The target is 50S ribosomal protein L31e from Thermoprotei, possibly just one domain of it: MSGEIKVWRSKIAPTTRGAIFRAKRWFYATFFSKAPEDKREASKRNWTQLARKLVEETNKEGVSDKGGRVIIYYKDEDGVFTPIRAEVEVYVLEPIKTITVPFTEGSETSENISEVEAEIEEE

The starting nanobody, numbered sequentially along its chain, is: QVQLQESGGGLVQPGGSLRLSCAASGDVSIIDDVGWYRQSPGKQRELVATILGDGDTYHVYSVKGRFTISRENAKNAWYLQMNSLKPEDTGVYYCHAQDVFFRESWGQGTQVTVSS

This is the structural model for those sequences.
Amino acid sequence: MSGEIKVWRSKIAPTTRGAIFRAKRWFYATFFSKAPEDKREASKRNWTQLARKLVEETNKEGVSDKGGRVIIYYKDEDGVFTPIRAEVEVYVLEPIKTITVPFTEGSETSENISEVEAEIEEE
Amino acid sequence: QVQLQESGGGLVQPGGSLRLSCAASGDVSIIDDVGWYRQSPGKQRELVATILGDGDTYHVYSVKGRFTISRENAKNAWYLQMNSLKPEDTGVYYCHAQDVFFRESWGQGTQVTVSS
């Protein structure tokens, strides 16, 4: 079986937990959604083992809510996801500044906005 | 294993508002995707809105602009704010979660009735 090692890398996410969920979506798209049933089940078992370790280690380190990136080293063994190891880069993400970019020339929206009247939409 | 419990349903007039809550207990740290589904009388259960573990949201077209899904991490709770309610929104609303291991959990549902 070819031993070529492949690497998948998430973008830096606002939370390490979120980076793990992004890895789950990549795994699903790459090794599960279009695979034959026997390869799909083998890959899912391997993913489950890796995911458990990722969750356990990031919880143990207390970093699940800190910014982070997940990096997975793996082999594609005839369509089966075969992880070797993963790395979690952990970041403290701090805002630097807020730049206000006005769209209208009026000042009413900037001067009279109260938090009770503003709808705050979150991602 | 995760347990889900909905609350906040009730009877409301057209144009009114309700806020549904979904509280999770058990191993909540591994919950990824949470969604609200509804089942109208005589119809199959359908997706209404979902929020992913990374924060992305999706709302079906019929509720977009009227309903907003959200989460509150400190309380392990998810919400569906329902505004401008219409009689066709009547149904039993279910909370659904999928965890990082692809396991699924459902709440028992909460009734929403929109009628004059």

All structures and outcomes here come from computation, so "better" and "worse" describe predictions, never measured affinities.

## Candidate 1: F101Y

F101Y, in the binder's CDR3, is predicted to be neutral. The phenylalanine lies against T48, A51 and R52 on a target helix. With tyrosine, the nanobody adopts a different pose and the ring meets target V55 instead. The added hydroxyl brings no evident advantage, and the starting design remains the baseline, the design that new mutations are made on and compared with.

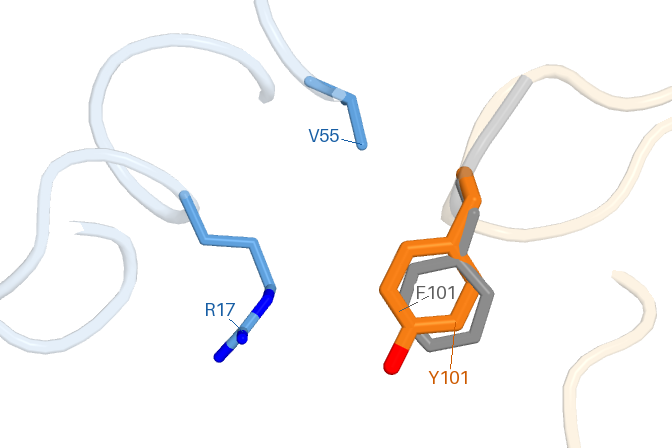
F101Y near target R17 and V55, with the old binder overlaid on the new pose; close-ups show old side chains in gray, new ones in orange and target residues in blue. Here and below, any dashes link polar atoms that lie close in one sampled model; only those that persist from model to model count as bonds in the text.

## Candidate 2: G53D

The CDR2 mutation G53D is predicted to weaken binding greatly. The glycine only grazes target F21 and R25, and with aspartate the complex cannot be modelled reliably. An acid near an arginine looks attractive, but replacing glycine also adds bulk and restricts the backbone. The contacts do not explain the loss, and the baseline stays.

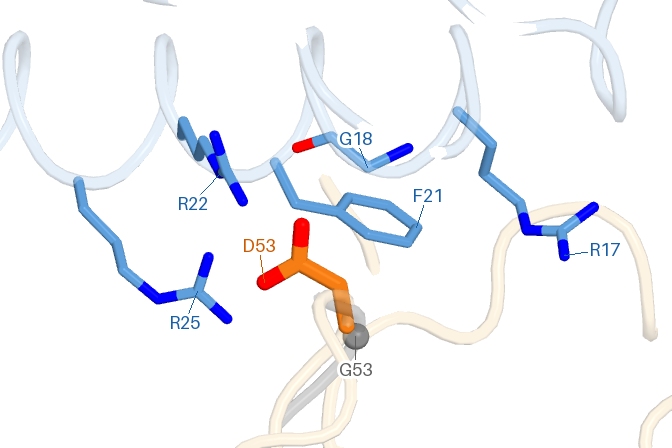
G53D overlaid on the earlier pose, with target R17, G18, F21, R22 and R25.

## Candidate 3: Y58N, Q98E, F101Y

Combining Y58N in CDR2 with Q98E and F101Y in CDR3 gives a better predicted binder. Binder position 58 makes no consistent target contact before or after, and Y101 lies where the phenylalanine did, against target T48, A51 and R52. At position 98, a hydrogen bond to target K24 becomes a salt bridge. That charge pairing is a plausible source of the gain, though it is not tested alone. All three mutations enter the baseline.

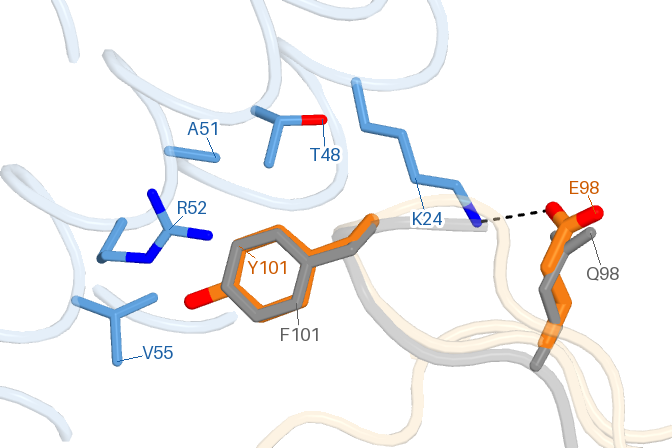
F101Y and Q98E with target K24, T48, A51, R52 and V55.

## Candidate 4: I30S, E98L, V100I

With I30S in CDR1 and E98L and V100I in CDR3, predicted affinity is much lower. In the baseline, I30 touches target V55, E98 pairs with target K24, and V100 rests against target F21. The candidate has no dependable pose. It shrinks a hydrophobic side chain, removes a charge and enlarges a contact residue all at once, so the blame cannot be assigned.

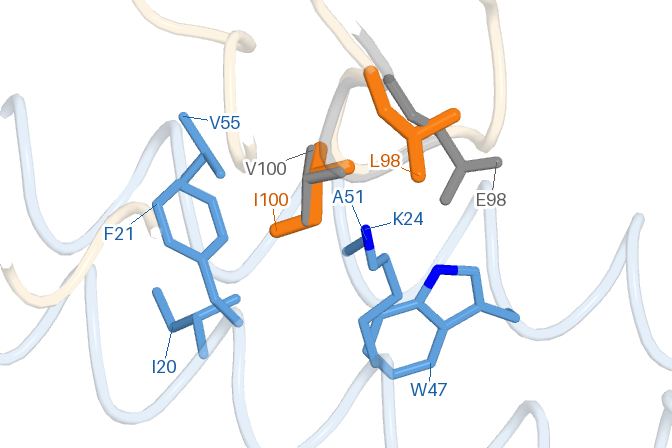
V100I and E98L with target I20, F21, K24, W47, A51 and V55.

## Candidate 5: I30T, D56E, Y101F

I30T, the CDR2 mutation D56E and the reversion Y101F together make a far poorer predicted binder. T30 only brushes target F21 and V55, whereas isoleucine sat firmly against V55. E56 makes no lasting contact, losing the aspartate's unfavorable proximity to target E123, and F101 keeps the tyrosine's partners. Binder S29 trades its backbone hydrogen bond to target R17 for a hydrogen bond to target N59, while V100 gains contact with target K24 and A51. Weaker hydrophobic packing at position 30 is a reasonable suspect, but is not isolated.

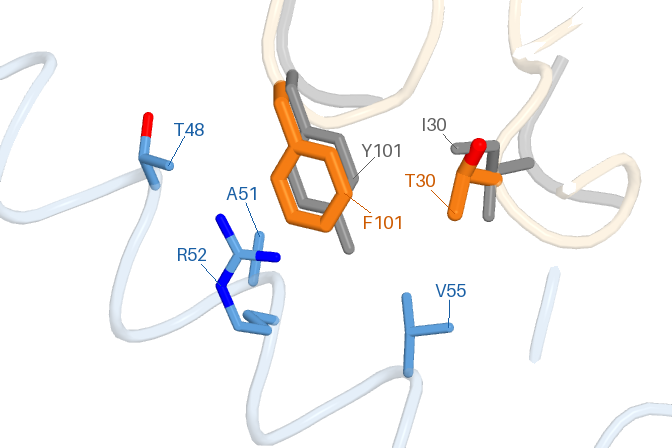
Y101F and I30T with target T48, A51, R52 and V55.

## Candidate 6: G53D

On the current baseline, G53D is predicted to strengthen binding. Where glycine scarcely reached the target, aspartate now rests against its F21. Elsewhere, binder D33 loses its salt bridge to target R25, and binder D54 loses contact with target R22. Fuller packing at F21 may outweigh those losses, although the contacts do not show why this mutation fared so badly in candidate 2. A mutation's predicted effect can depend on the rest of the sequence. D53 is carried forward.

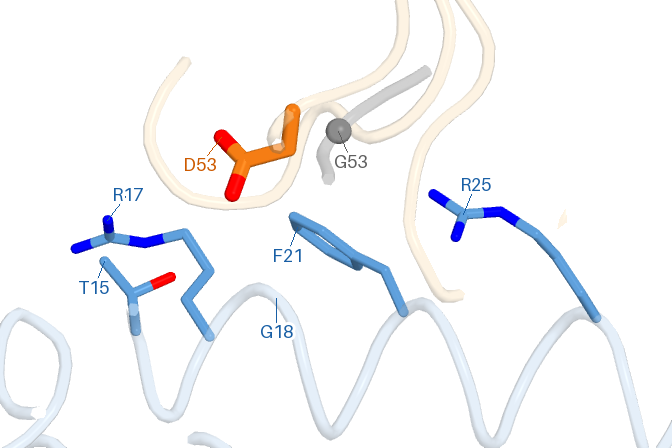
G53D with target T15, R17, G18, F21 and R25.

## Candidate 7: I30F

The CDR1 mutation I30F is predicted to be deleterious. Phenylalanine still contacts target V55, but CDR2 contacts change: D53 gains a salt bridge to target R17, and L52 comes away from target R25. The larger ring may alter how the loops sit, suggesting that shape matters here as well as hydrophobicity. The baseline keeps I30.

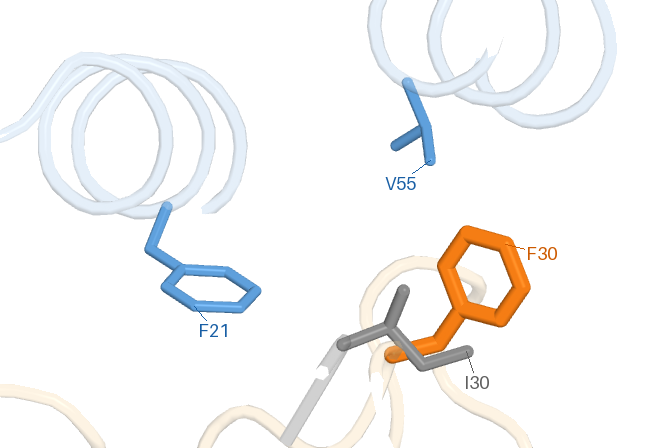
I30F with target F21 and V55.

## Candidate 8: V100T

V100T, in CDR3, is predicted to bind far worse. The valine lies against target F21 while its backbone hydrogen-bonds to target W47, and with threonine no reliable pose emerges. The two side chains are nearly the same shape, with a hydroxyl replacing a methyl. The likely problem is therefore polarity, since burying a hydroxyl against an aromatic ring costs it its bonds to water.

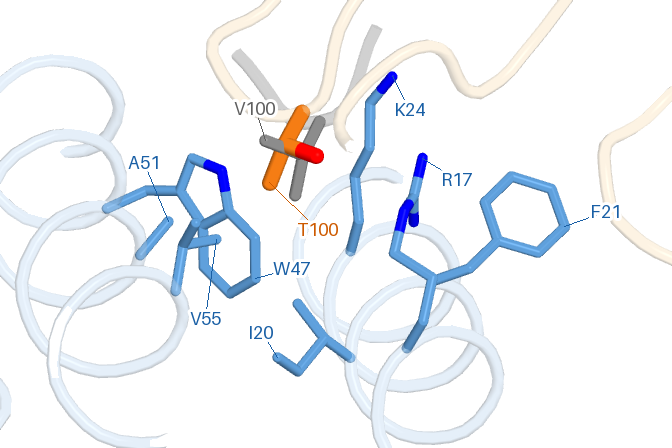
V100T with target R17, I20, F21, K24, W47, A51 and V55.

## Candidate 9: I30T, D99E, F102R

I30T plus the CDR3 mutations D99E and F102R is predicted to be strongly deleterious. Baseline I30 contacts target V55, the D99 backbone hydrogen-bonds to target K24, and F102 nestles among target K24, F27, Y28 and W47. The candidate's placement is too uncertain to interpret. Arginine seems ill suited to an aromatic patch beside a lysine, but either of the other mutations could contribute.

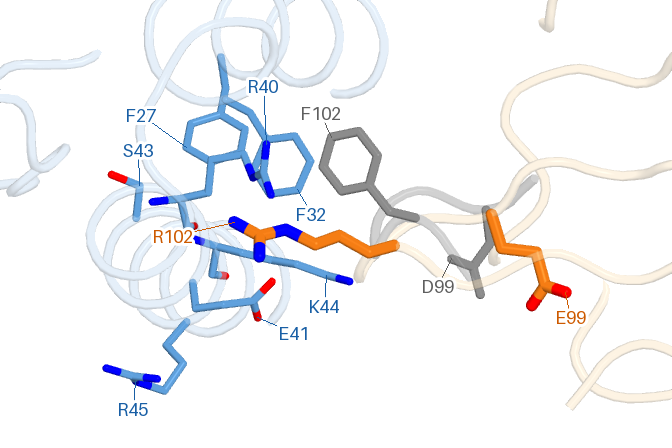
F102R and D99E overlaid on the earlier pose, with target F27, F32, R40, E41, S43, K44 and R45.

## Candidate 10: Y101N

Predicted affinity is much lower with Y101N. The tyrosine in CDR3 covers target T48, A51 and R52, whereas the asparagine variant finds no trustworthy pose. A short polar amide probably cannot replace that broad surface. Since phenylalanine and tyrosine performed alike in candidate 1, the ring appears to matter more than the hydroxyl.

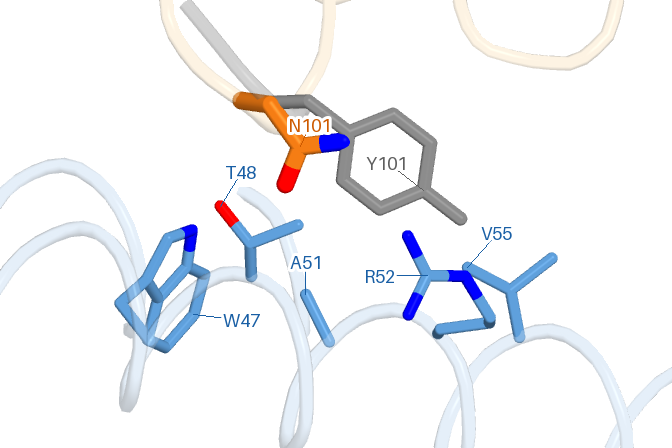
Y101N overlaid on the earlier pose, with target W47, T48, A51, R52 and V55.

## Candidate 11: D32S

D32S, in CDR1, is predicted to be beneficial. The aspartate contacts target F21 and forms salt bridges with target K24 and R25. Serine keeps the F21 contact, hydrogen-bonds to K24 and makes a backbone hydrogen bond with R25. Neighboring binder D33 now takes over the salt bridges to both residues, and S29 adds a hydrogen bond to target R17. A small neutral side chain may ease crowding among the binder's acids and let D33 do the charge pairing. This candidate becomes the baseline.

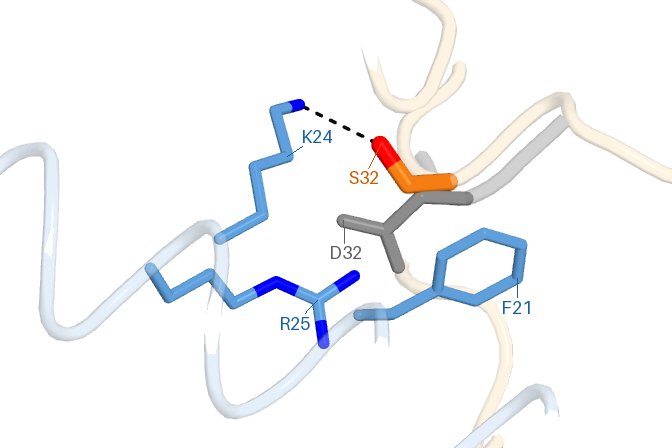
D32S with target F21, K24 and R25.

## Candidate 12: D99I

The CDR3 mutation D99I yields a much poorer predicted binder. The backbone hydrogen bond to target K24 disappears, and isoleucine only skims target F21 and K24. The pose shifts, and binder S29 and S32 lose their hydrogen bonds to target R17 and K24, respectively. New contacts, including D53 with target R17 and E98 with target F21, do not compensate. Although D99 bonds through its backbone, its side chain may help hold the loop in shape.

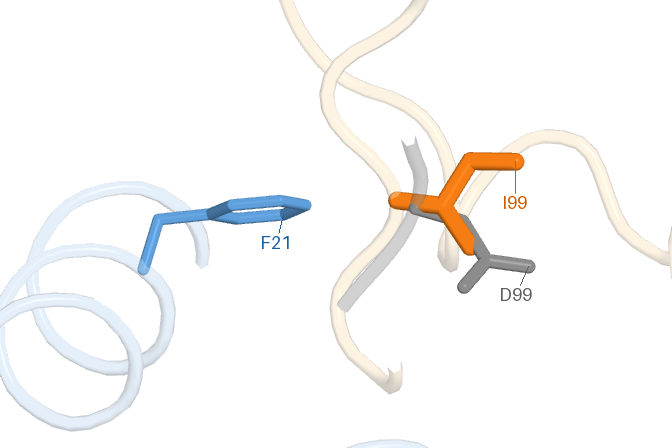
D99I with target F21.

## Candidate 13: D53G, V100P, Y101R

Together, D53G, V100P and Y101R are predicted to weaken binding severely. In the baseline, D53 touches target F21 and by now also pairs with target R25, while V100 and Y101 supply CDR3 packing. No credible pose is found for the candidate. Glycine removes the acid, proline constrains the backbone and lacks an amide hydrogen, and arginine brings positive charge toward target R52. Any of these could be costly.

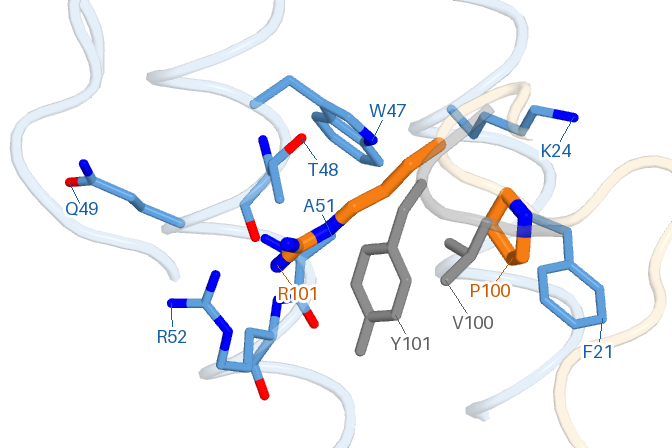
Y101R and V100P overlaid on the earlier pose, with target F21, K24, W47, T48, Q49, A51 and R52.

## Candidate 14: D99Q

D99Q is predicted to bind much worse, and its complex cannot be placed with confidence. Glutamine could in principle make the same backbone hydrogen bond to target K24, so that contact does not explain the result. With both a hydrophobic and a polar replacement faring badly, aspartate's short, charged side chain may be what supports this part of CDR3.

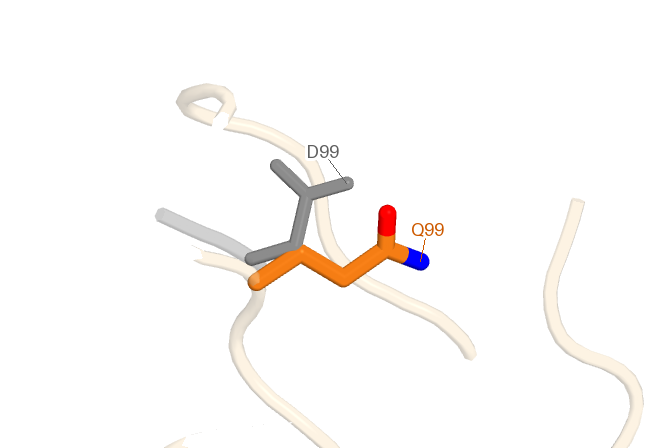
D99Q, with no target residue near enough to be drawn.

## Candidate 15: D33Y, D53L, E98Q

D33Y, D53L and E98Q, one in each CDR, leave predicted affinity far lower. Y33 has no persistent contact in place of the salt bridges to target K24 and R25. L53 lies against target R17 and F21 but cannot pair with R25, and Q98 keeps only a hydrogen bond to K24. The pose moves, and binder D54 and D56 pair with R25 instead. Removing three acids from this basic surface probably costs more than those substitutes recover, though the individual effects are unresolved.

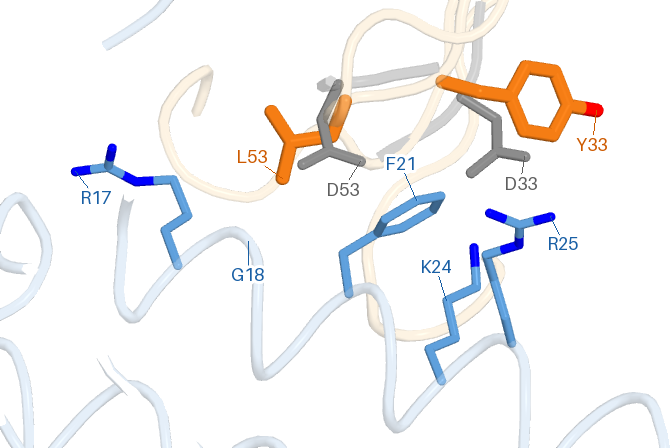
D53L and D33Y with target R17, G18, F21, K24 and R25.

## Candidate 16: S29Y, S32E, D53P

The combination of S29Y and S32E in CDR1 with D53P in CDR2 is predicted to be highly deleterious. In the baseline, the serines hydrogen-bond to target R17, K24 and R25, and D53 meets target F21 and R25. The candidate yields no convincing pose. Larger residues may crowd the serines' positions, and proline removes a charge while stiffening CDR2, but these effects cannot be separated.

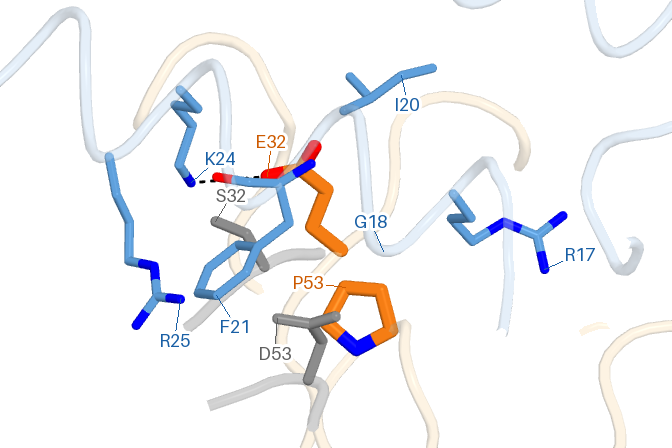
S32E and D53P with target R17, G18, I20, F21, K24 and R25.

## Candidate 17: D53E

D53E is a poorer predicted binder than the baseline. Glutamate keeps the contact with target F21 but loses the salt bridge to target R25, which pairs with binder D54 instead. Binder S32 also loses its backbone hydrogen bond to R25. The charge is unchanged, so the extra methylene probably puts the carboxylate in a less useful place.

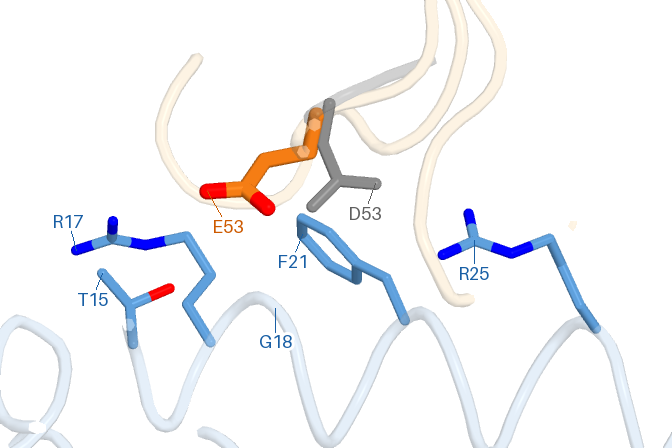
D53E with target T15, R17, G18, F21 and R25.

## What the predictions favor

The best design is candidate 11, which carries D32S, G53D, Y58N, Q98E and F101Y and is predicted to bind far better than the starting nanobody.

Its sequence is: QVQLQESGGGLVQPGGSLRLSCAASGDVSIISDVGWYRQSPGKQRELVATILDDGDTNHVYSVKGRFTISRENAKNAWYLQMNSLKPEDTGVYYCHAEDVYFRESWGQGTQVTVSS

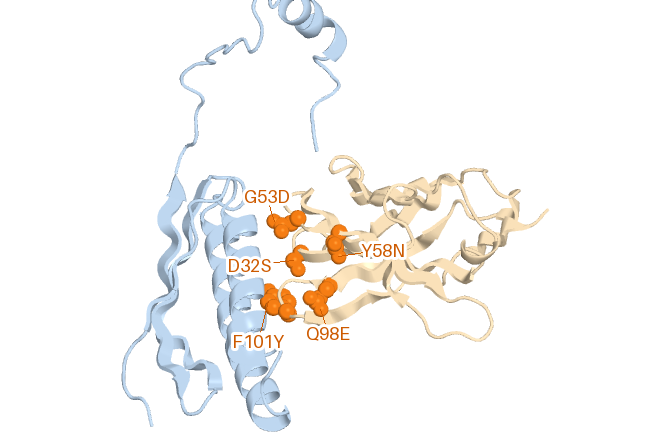
The final complex, with the target in pale blue, the binder in pale orange and side chains that differ from the start as orange spheres.

On this helical surface, the predictions favor hydrophobic packing alongside well-placed acids. In the binder's CDR3, they favor nonpolar V100 against target F21 and an aromatic ring at 101 over target T48, A51 and R52. Binder F102 occupies the patch formed by target K24, F27, Y28 and W47, though it is never changed alone. In CDR1, isoleucine at 30 suits target V55 better than a bulkier ring.

Target K24 and R25 pair with binder D33, D53 and E98, and binder L52 lies against R25. More acid is not always better: serine is preferred to aspartate at binder position 32, and the benefit of D53 depends on the surrounding sequence. Binder S29 adds hydrogen bonds to target R17, and D99 is worth keeping even though it bonds through its backbone.

The changes to avoid are a polar side chain at binder position 100, loss of the ring at 101, replacement of D99, a longer acid at 53, and removal of several of the acids facing the target's basic residues at once.